The target is a DUF6894 family protein from Sphingomonas, possibly a single domain of it.

Target sequence: MPHYFFHTANGERHRDRSGVDLPDDAAARVEAIRFTGAVMTDEPDVLWDGRDFRVEVTDAEQRPLFTIITLAVDAPRFASE

Starting antibody Fv, numbered sequentially along each chain: VH: QVQLVESGPEMRKPGESLKISCKTSGYNSIFDSIAWVRQLPGKGLQWMGIISPLFGTVRYHPSVQGHVTMSTDSSLTTAYLQWSSLKASDTGIYYCARSRYLEGPRFGFDSWGQGTLVTVSS VL: DIQLTQSPDSLAVSLGERATINCKSSQSLFDSFYDQNVLAWYQHKSGQPPKLLFFWASSRASGVSDRFSGSGSGTDFTLTIDNLQAEDVALYYCQHRYRLRYNFGQGTKLEIK

Predicted starting complex, target first:
Amino acid sequence: MPHYFFHTANGERHRDRSGVDLPDDAAARVEAIRFTGAVMTDEPDVLWDGRDFRVEVTDAEQRPLFTIITLAVDAPRFASE
Amino acid sequence: QVQLVESGPEMRKPGESLKISCKTSGYNSIFDSIAWVRQLPGKGLQWMGIISPLFGTVRYHPSVQGHVTMSTDSSLTTAYLQWSSLKASDTGIYYCARSRYLEGPRFGFDSWGQGTLVTVSS
Amino acid sequence: DIQLTQSPDSLAVSLGERATINCKSSQSLFDSFYDQNVLAWYQHKSGQPPKLLFFWASSRASGVSDRFSGSGSGTDFTLTIDNLQAEDVALYYCQHRYRLRYNFGQGTKLEIK
């Protein structure tokens, strides 16, 4: 079963040293989305300080496959006071 | 294979401080969180709280909020549970356990420390 | 908060027979984000740490005998132990998770009749 690494960043980069065995690249894409969603569900406020959250997936040889970027952008507000 | 090894048994008097540890090996600081679960005498398992290393988030059960502090070391390989002022009612067995976002039994506590006996008596 | 109530509080079952333990929640445990019922079962034997039996209500954890089964959905869940063995004497707990918060049922004591 192919081995994948899920590196993360939110300002600082965190290296996945263990990785995970998944059947193929399509499975890695699904799991990366599900992981990202689970983290955002648990940490709903983390993006509001102007940082993004990135999940960079590599294969066993550390070759980059794709990156998921999640960010929040505030709409401009009219100053009433 | 992940392993969680807790610090040894502790004896203290009420009002004293204490810090116990849960040292991990094979732990993934990205996928994994460490929970603390206690069993007081004659009681069932009680979840006390969890620390998630990605953002340093700690969630406490209301019954221990303000009474205990959960933390990790800078390398994110050791989790700590600490009291600034122990009570006799804190006597019990304290387990650390792993929960993970990905791979294996997601969100279940699939790996546990051996338990730390904490005895608080006059 | 979601309350988990186990029944019975204790039961005694003869060797080789079936034990049935129920867990009822105050609200549905189905989570549409995960498309799963977020419920786990644990076995806790004296002198040992707890052992995960099931996650997602019915997904068997590694190393768990096929005599054990987890079932149910929504608010009603069941742990079943077929062909009861002496080694199955333990406390059993259900558990729910929501957004980094966990809770356990009160536990069920299983003994040999």

All structures and binding effects described here come from computed models of the complex, not from measurements.

The first variant, heavy Ile30→Val + Phe31→Tyr + Glu103→Ala + Arg106→Asn, was predicted to bind better and became the baseline. In CDR-H1, Tyr31 kept the phenylalanine's packing against target Phe6, Asp16 and Phe35, and added hydrogen bonds to the target's Thr8 side chain and nearby backbone, as its hydroxyl allows. The smaller Val30 retained only target His14. In CDR-H3, Ala103 made a backbone hydrogen bond to target Glu31, while Asn106 traded the salt bridge to that glutamate for a hydrogen bond to target Arg34. Credit could not be divided among the four.

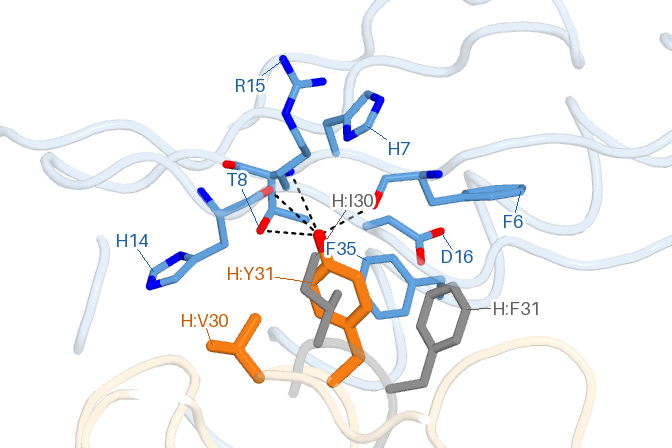
Heavy Phe31→Tyr and Ile30→Val near target Phe6, Thr8, His14, Asp16 and Phe35, with old side chains gray, new ones orange and target residues blue. Each close-up shows one of several predicted models, with close polar atoms joined by dashes; only those that persist from model to model count as bonds in the text.

With heavy Leu102→Pro + Asn106→Ser + light Leu100→Met, predicted affinity was far lower. The complex could not be modelled reliably. Heavy Leu102 had rested against target Phe6 and Phe35, heavy Asn106 had bonded to target Arg34, and light Leu100 in CDR-L3 had touched target Asp42. Proline may have distorted CDR-H3, though it was not tested alone.

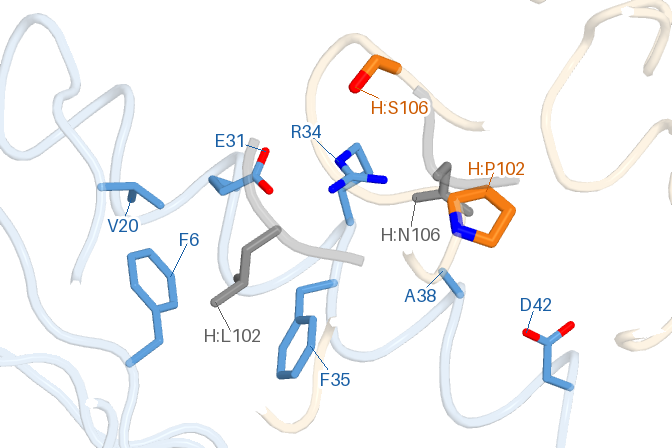
Heavy Leu102→Pro and Asn106→Ser, overlaid on the baseline pose, near target Phe6, Arg34 and Phe35.

Light Tyr98→Asp was expected to enhance affinity and was carried forward. Neither residue at this CDR-L3 position made lasting contact with the target. Heavy Gly104 gained a backbone hydrogen bond to target Glu31, but any link to the mutation was indirect.

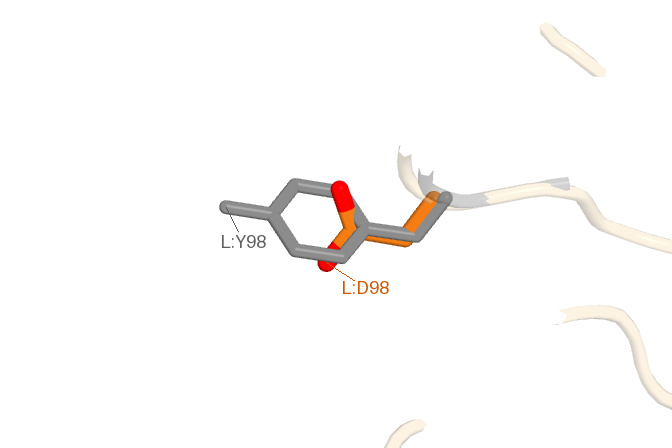
Light Tyr98→Asp, with no target residue near enough to draw.

Heavy Tyr31→Lys + Pro105→Ile + light Phe33→Thr + Arg97→Lys was predicted to be strongly deleterious. Heavy Lys31 still lay against target Thr8, Asp16 and Phe35 but made none of the tyrosine's hydrogen bonds. Heavy Ile105 lost a faint contact with target Ala38, and light Thr33 in CDR-L1 lost the ring's packing on target Gly37. Light Lys97 preserved the salt bridge to target Asp42, making the missing aromatic rings likelier causes.

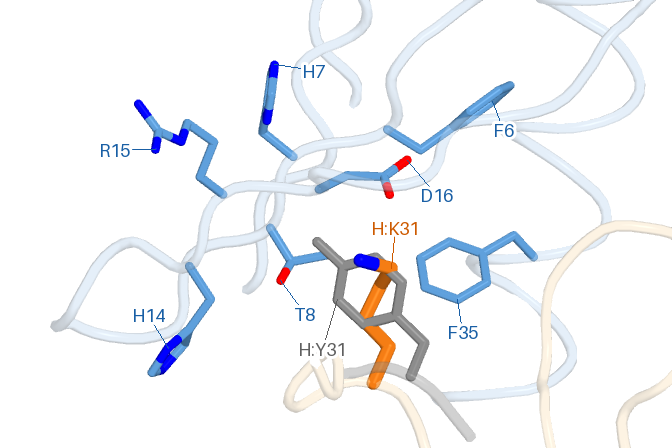
Heavy Tyr31→Lys near target Phe6, Thr8, Asp16 and Phe35.

Heavy Ser99→Arg was predicted to bind worse. The CDR-H3 serine had no persistent target contact, whereas arginine formed a salt bridge with target Asp42. That aspartate already engaged light Arg97 and heavy Tyr101, so another large cation may have cost more in crowding and desolvation than it returned.

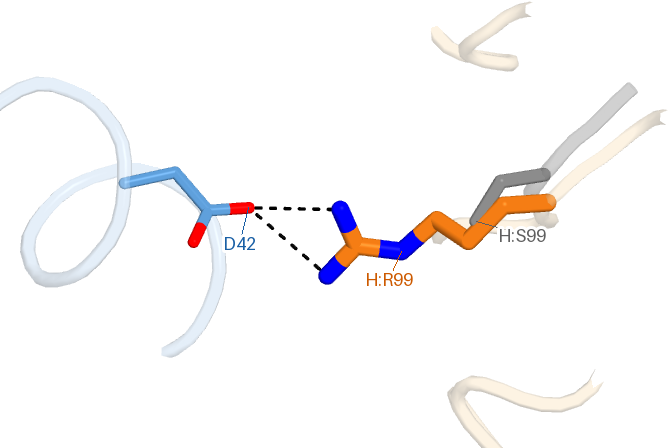
Heavy Ser99→Arg beside target Asp42.

Heavy Leu102→Ala + light Phe33→Val + Leu100→His was expected to reduce affinity sharply. No dependable binding geometry emerged. Heavy Leu102 had covered target Phe6, Val20 and Phe35, while light Phe33 and Leu100 had met target Gly37 and Asp42. Shrinking two hydrophobic side chains at once plausibly removed too much packing.

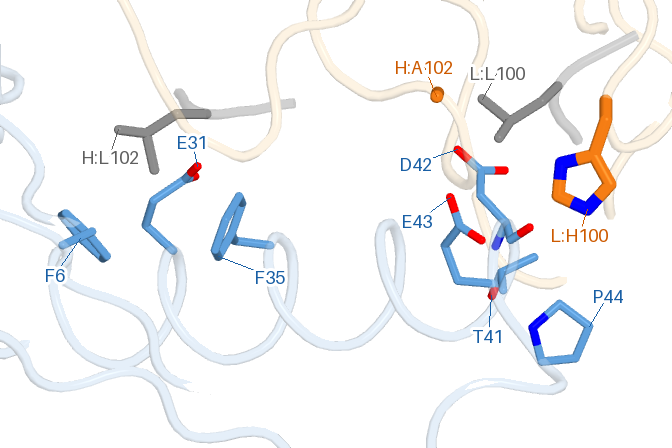
Heavy Leu102→Ala and light Leu100→His, overlaid on the baseline pose, near target Phe6, Phe35 and Asp42.

For heavy Thr57→Ser, in CDR-H2, predicted affinity was lower. Serine kept the hydrogen bond to target Glu43 but no longer packed against it, and heavy Leu54 lost contact with target Val39 and Phe53. Threonine's methyl group therefore seemed to help seat the loop.

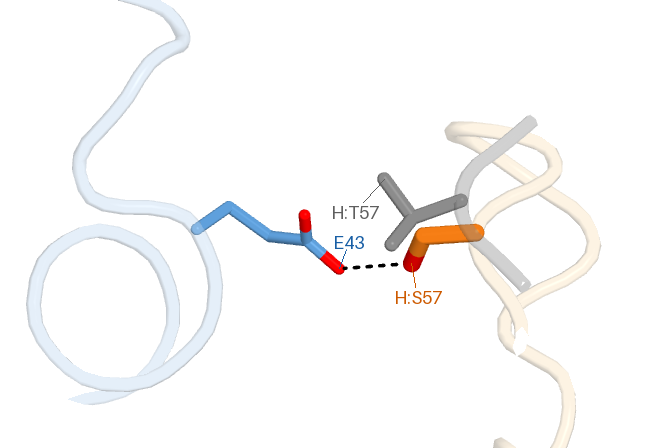
Heavy Thr57→Ser beside target Glu43.

Heavy Asn28→Leu + Tyr31→Arg + light Arg97→Tyr was predicted to bind much worse. The model could not place the antibody with confidence. The mutations replaced heavy Asn28, whose backbone had bonded to target Ser18, and removed both the heavy Tyr31 ring and light Arg97's charge pairing with target Asp42. Their separate costs were unknown.

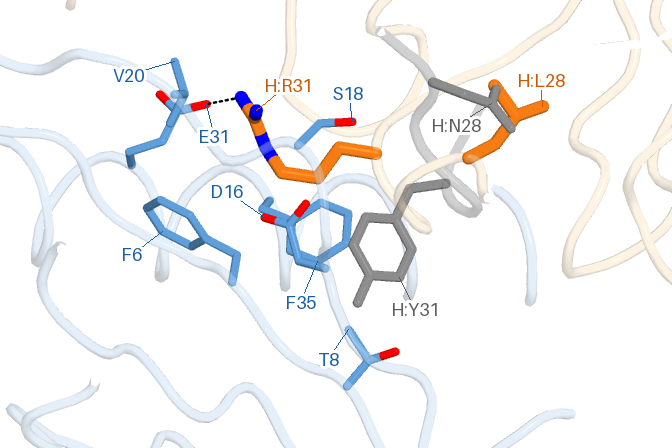
Heavy Tyr31→Arg and Asn28→Leu near target Thr8, Asp16, Ser18 and Phe35.

Heavy Val58→Thr was predicted to be beneficial and joined the baseline. This CDR-H2 position had no stable target contact before or after. Light Phe33 gained packing on target Arg34, while heavy Tyr31 lost target Phe6, heavy Leu102 lost target Val20, and heavy Gly104 lost its hydrogen bond. These shifts did not explain the result.

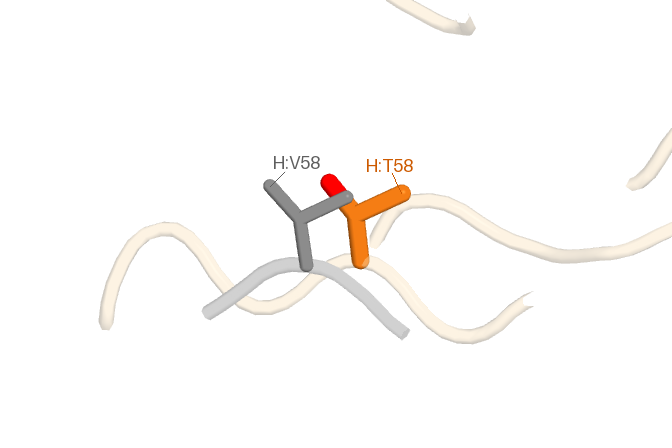
Heavy Val58→Thr, with no target residue within drawing range.

Heavy Phe55→Leu gave a far lower predicted affinity. The CDR-H2 phenylalanine had nestled among target Asn10, Val39, Glu43, Val46 and Phe53, and with leucine the model found no convincing pose. Because this mutation stood alone, it suggested that the site needed the size and flat shape of a ring as well as hydrophobicity.

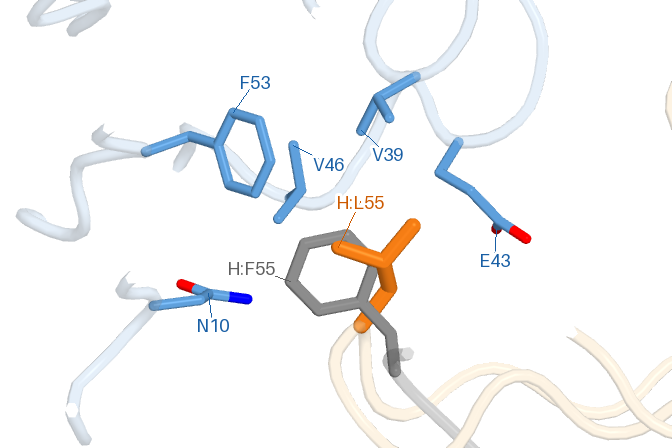
Heavy Phe55→Leu near target Asn10, Val39, Glu43, Val46 and Phe53.

Heavy Tyr27→Ile + Leu54→Met + light Arg99→Lys was expected to enhance affinity and became the new baseline. Heavy Met54 kept leucine's contacts with target His14 and Val39 and also reached the strand residues Thr8 and Phe53, which suited its longer, flexible side chain. Heavy Ile27 gave up packing on target Ser18, and light Lys99 stayed against target Thr41. Heavy Val30 gained target Arg15 and Phe35, and heavy Tyr31 bonded to the backbone of target Gly19. Methionine was a plausible contributor, but no variant isolated it.

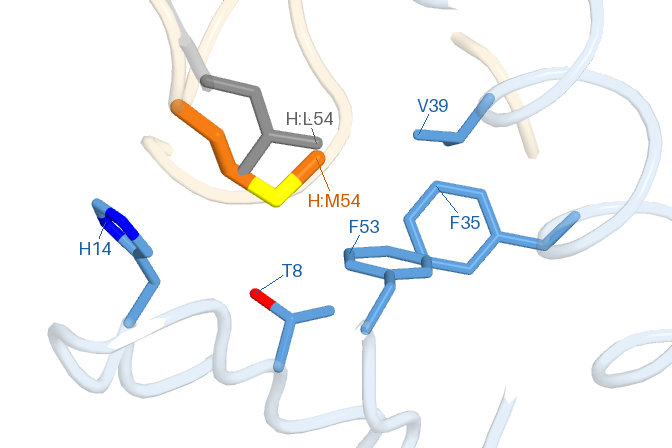
Heavy Leu54→Met near target Thr8, His14, Val39 and Phe53.

Heavy Val30→Phe + Ala103→Pro + light Tyr34→Asp was predicted to bind worse. Heavy Val30 had fitted among target Thr8, His14, Arg15, Asp16 and Phe35, whereas phenylalanine touched only His14 and the antibody shifted, perhaps to accommodate the ring. Heavy Pro103 kept target Val20, but light Asp34 in CDR-L1 lost the tyrosine's packing on target Arg34. Heavy Tyr31 regained hydrogen bonds to target Phe6 and Thr8 while losing the one to Gly19.

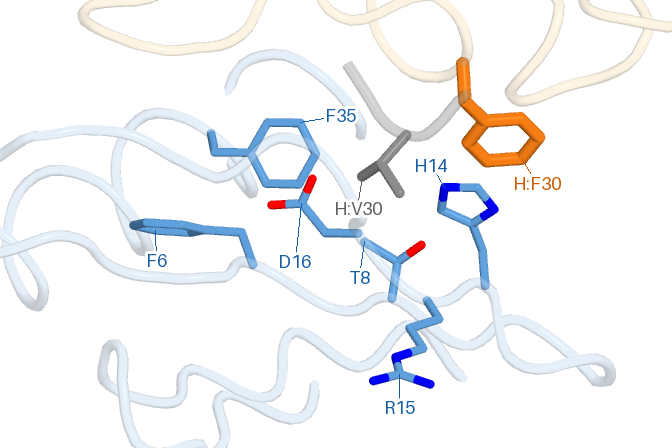
Heavy Val30→Phe near target Thr8, His14, Arg15, Asp16 and Phe35.

Heavy Tyr31→Lys + Leu102→Tyr + light Arg97→Gly was expected to reduce affinity greatly. The modelled complex was too uncertain to show new contacts. Heavy Tyr31 and Leu102 had both packed on target Phe35, so that surface had both partners altered just as glycine removed the salt bridge to target Asp42.

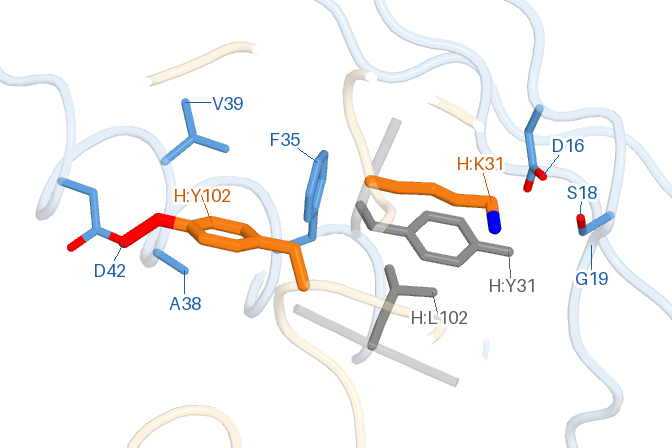
Heavy Tyr31→Lys and Leu102→Tyr near target Asp16, Gly19 and Phe35.

Predicted affinity was also far lower for heavy Tyr31→Lys + Ser52→Ile + Phe55→Leu + light Tyr34→Ile. Again, no trustworthy pose was found. Heavy Ser52 had only grazed target Glu43, and light Tyr34 had lain against target Arg34. Heavy Phe55→Leu had been highly unfavorable alone and could have sufficed, so little was learned about the other mutations.

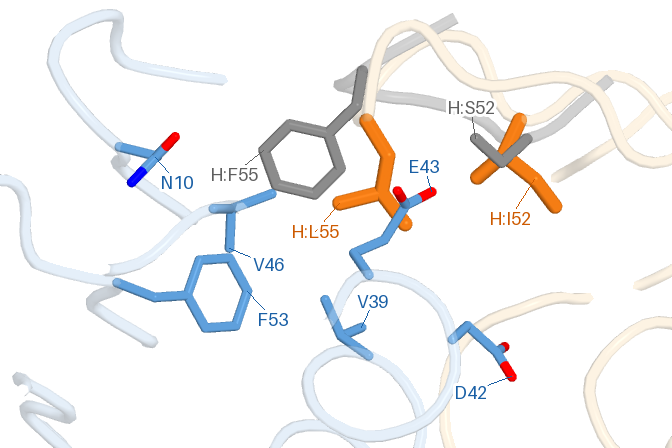
Heavy Phe55→Leu and Ser52→Ile, overlaid on the baseline pose, near target Val39, Glu43, Val46 and Phe53.

Heavy Phe55→Lys was predicted to be strongly deleterious. Lysine abandoned the ring's contacts and merely brushed target His14, forming no salt bridge with target Glu43. Neighboring heavy Val30 and Met54 also lost packing. Together with the leucine result, this pointed to the ring as an anchor for the surrounding loops.

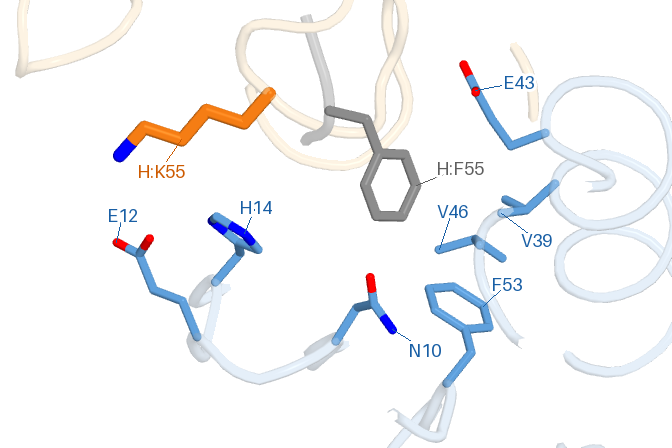
Heavy Phe55→Lys near target His14, Val39, Glu43, Val46 and Phe53.

Heavy Tyr31→Met was predicted to bind far worse. Methionine packed on target Phe6 and Phe35 but lost the hydrogen bonds to target Asp16 and the Gly19 backbone, and heavy Asn28 lost its bond to target Ser18. A flexible nonpolar chain apparently could not replace a rigid ring with a polar tip.

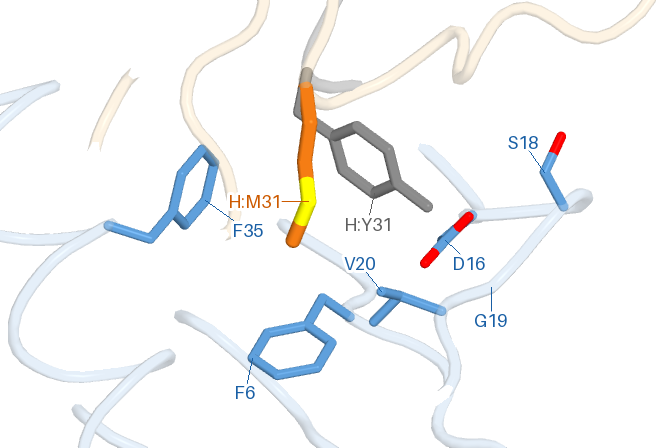
Heavy Tyr31→Met near target Phe6, Asp16, Gly19 and Phe35.

The best design overall carried heavy Tyr27→Ile + Ile30→Val + Phe31→Tyr + Leu54→Met + Val58→Thr + Glu103→Ala + Arg106→Asn + light Tyr98→Asp + Arg99→Lys. It was predicted to bind far better than the starting antibody, with a confidently modelled interface.

Final design: VH: QVQLVESGPEMRKPGESLKISCKTSGINSVYDSIAWVRQLPGKGLQWMGIISPMFGTTRYHPSVQGHVTMSTDSSLTTAYLQWSSLKASDTGIYYCARSRYLAGPNFGFDSWGQGTLVTVSS VL: DIQLTQSPDSLAVSLGERATINCKSSQSLFDSFYDQNVLAWYQHKSGQPPKLLFFWASSRASGVSDRFSGSGSGTDFTLTIDNLQAEDVALYYCQHRDKLRYNFGQGTKLEIK

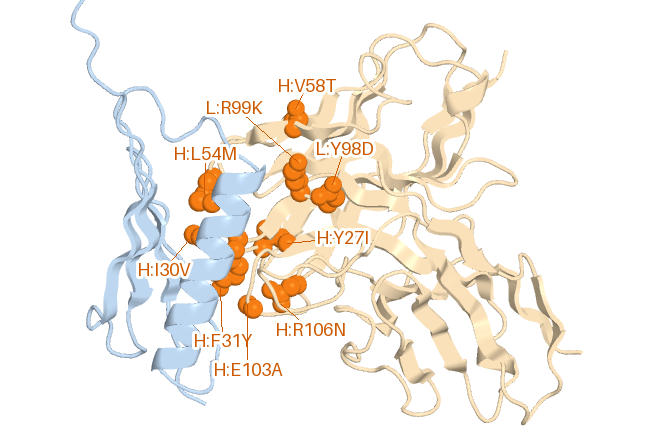
The final complex, with the target pale blue, the antibody pale orange and side chains that differ from the start as orange spheres.

For this target, the predictions favored two aromatic anchors, each supported by single mutations: heavy Phe55 against target Val39, Val46 and Phe53, and heavy Tyr31 packing on target Phe35 while hydrogen bonding to the loop around target Asp16. Heavy Thr57 was preferred to serine at target Glu43. Evidence from combined mutations was less direct, but supported a compact valine at heavy 30, methionine at heavy 54, leucine at heavy 102 and aromatic residues at light 33 and 34 along the target helix. Heavy Tyr101, never varied, also lined that helix and shared target Asp42 with light Arg97. Away from direct contact, light Asp98 and heavy Thr58 were favored for unclear reasons. The predictions argued against replacing either anchor with an aliphatic or charged side chain, adding a second arginine at target Asp42, and probably against extra bulk at heavy 30.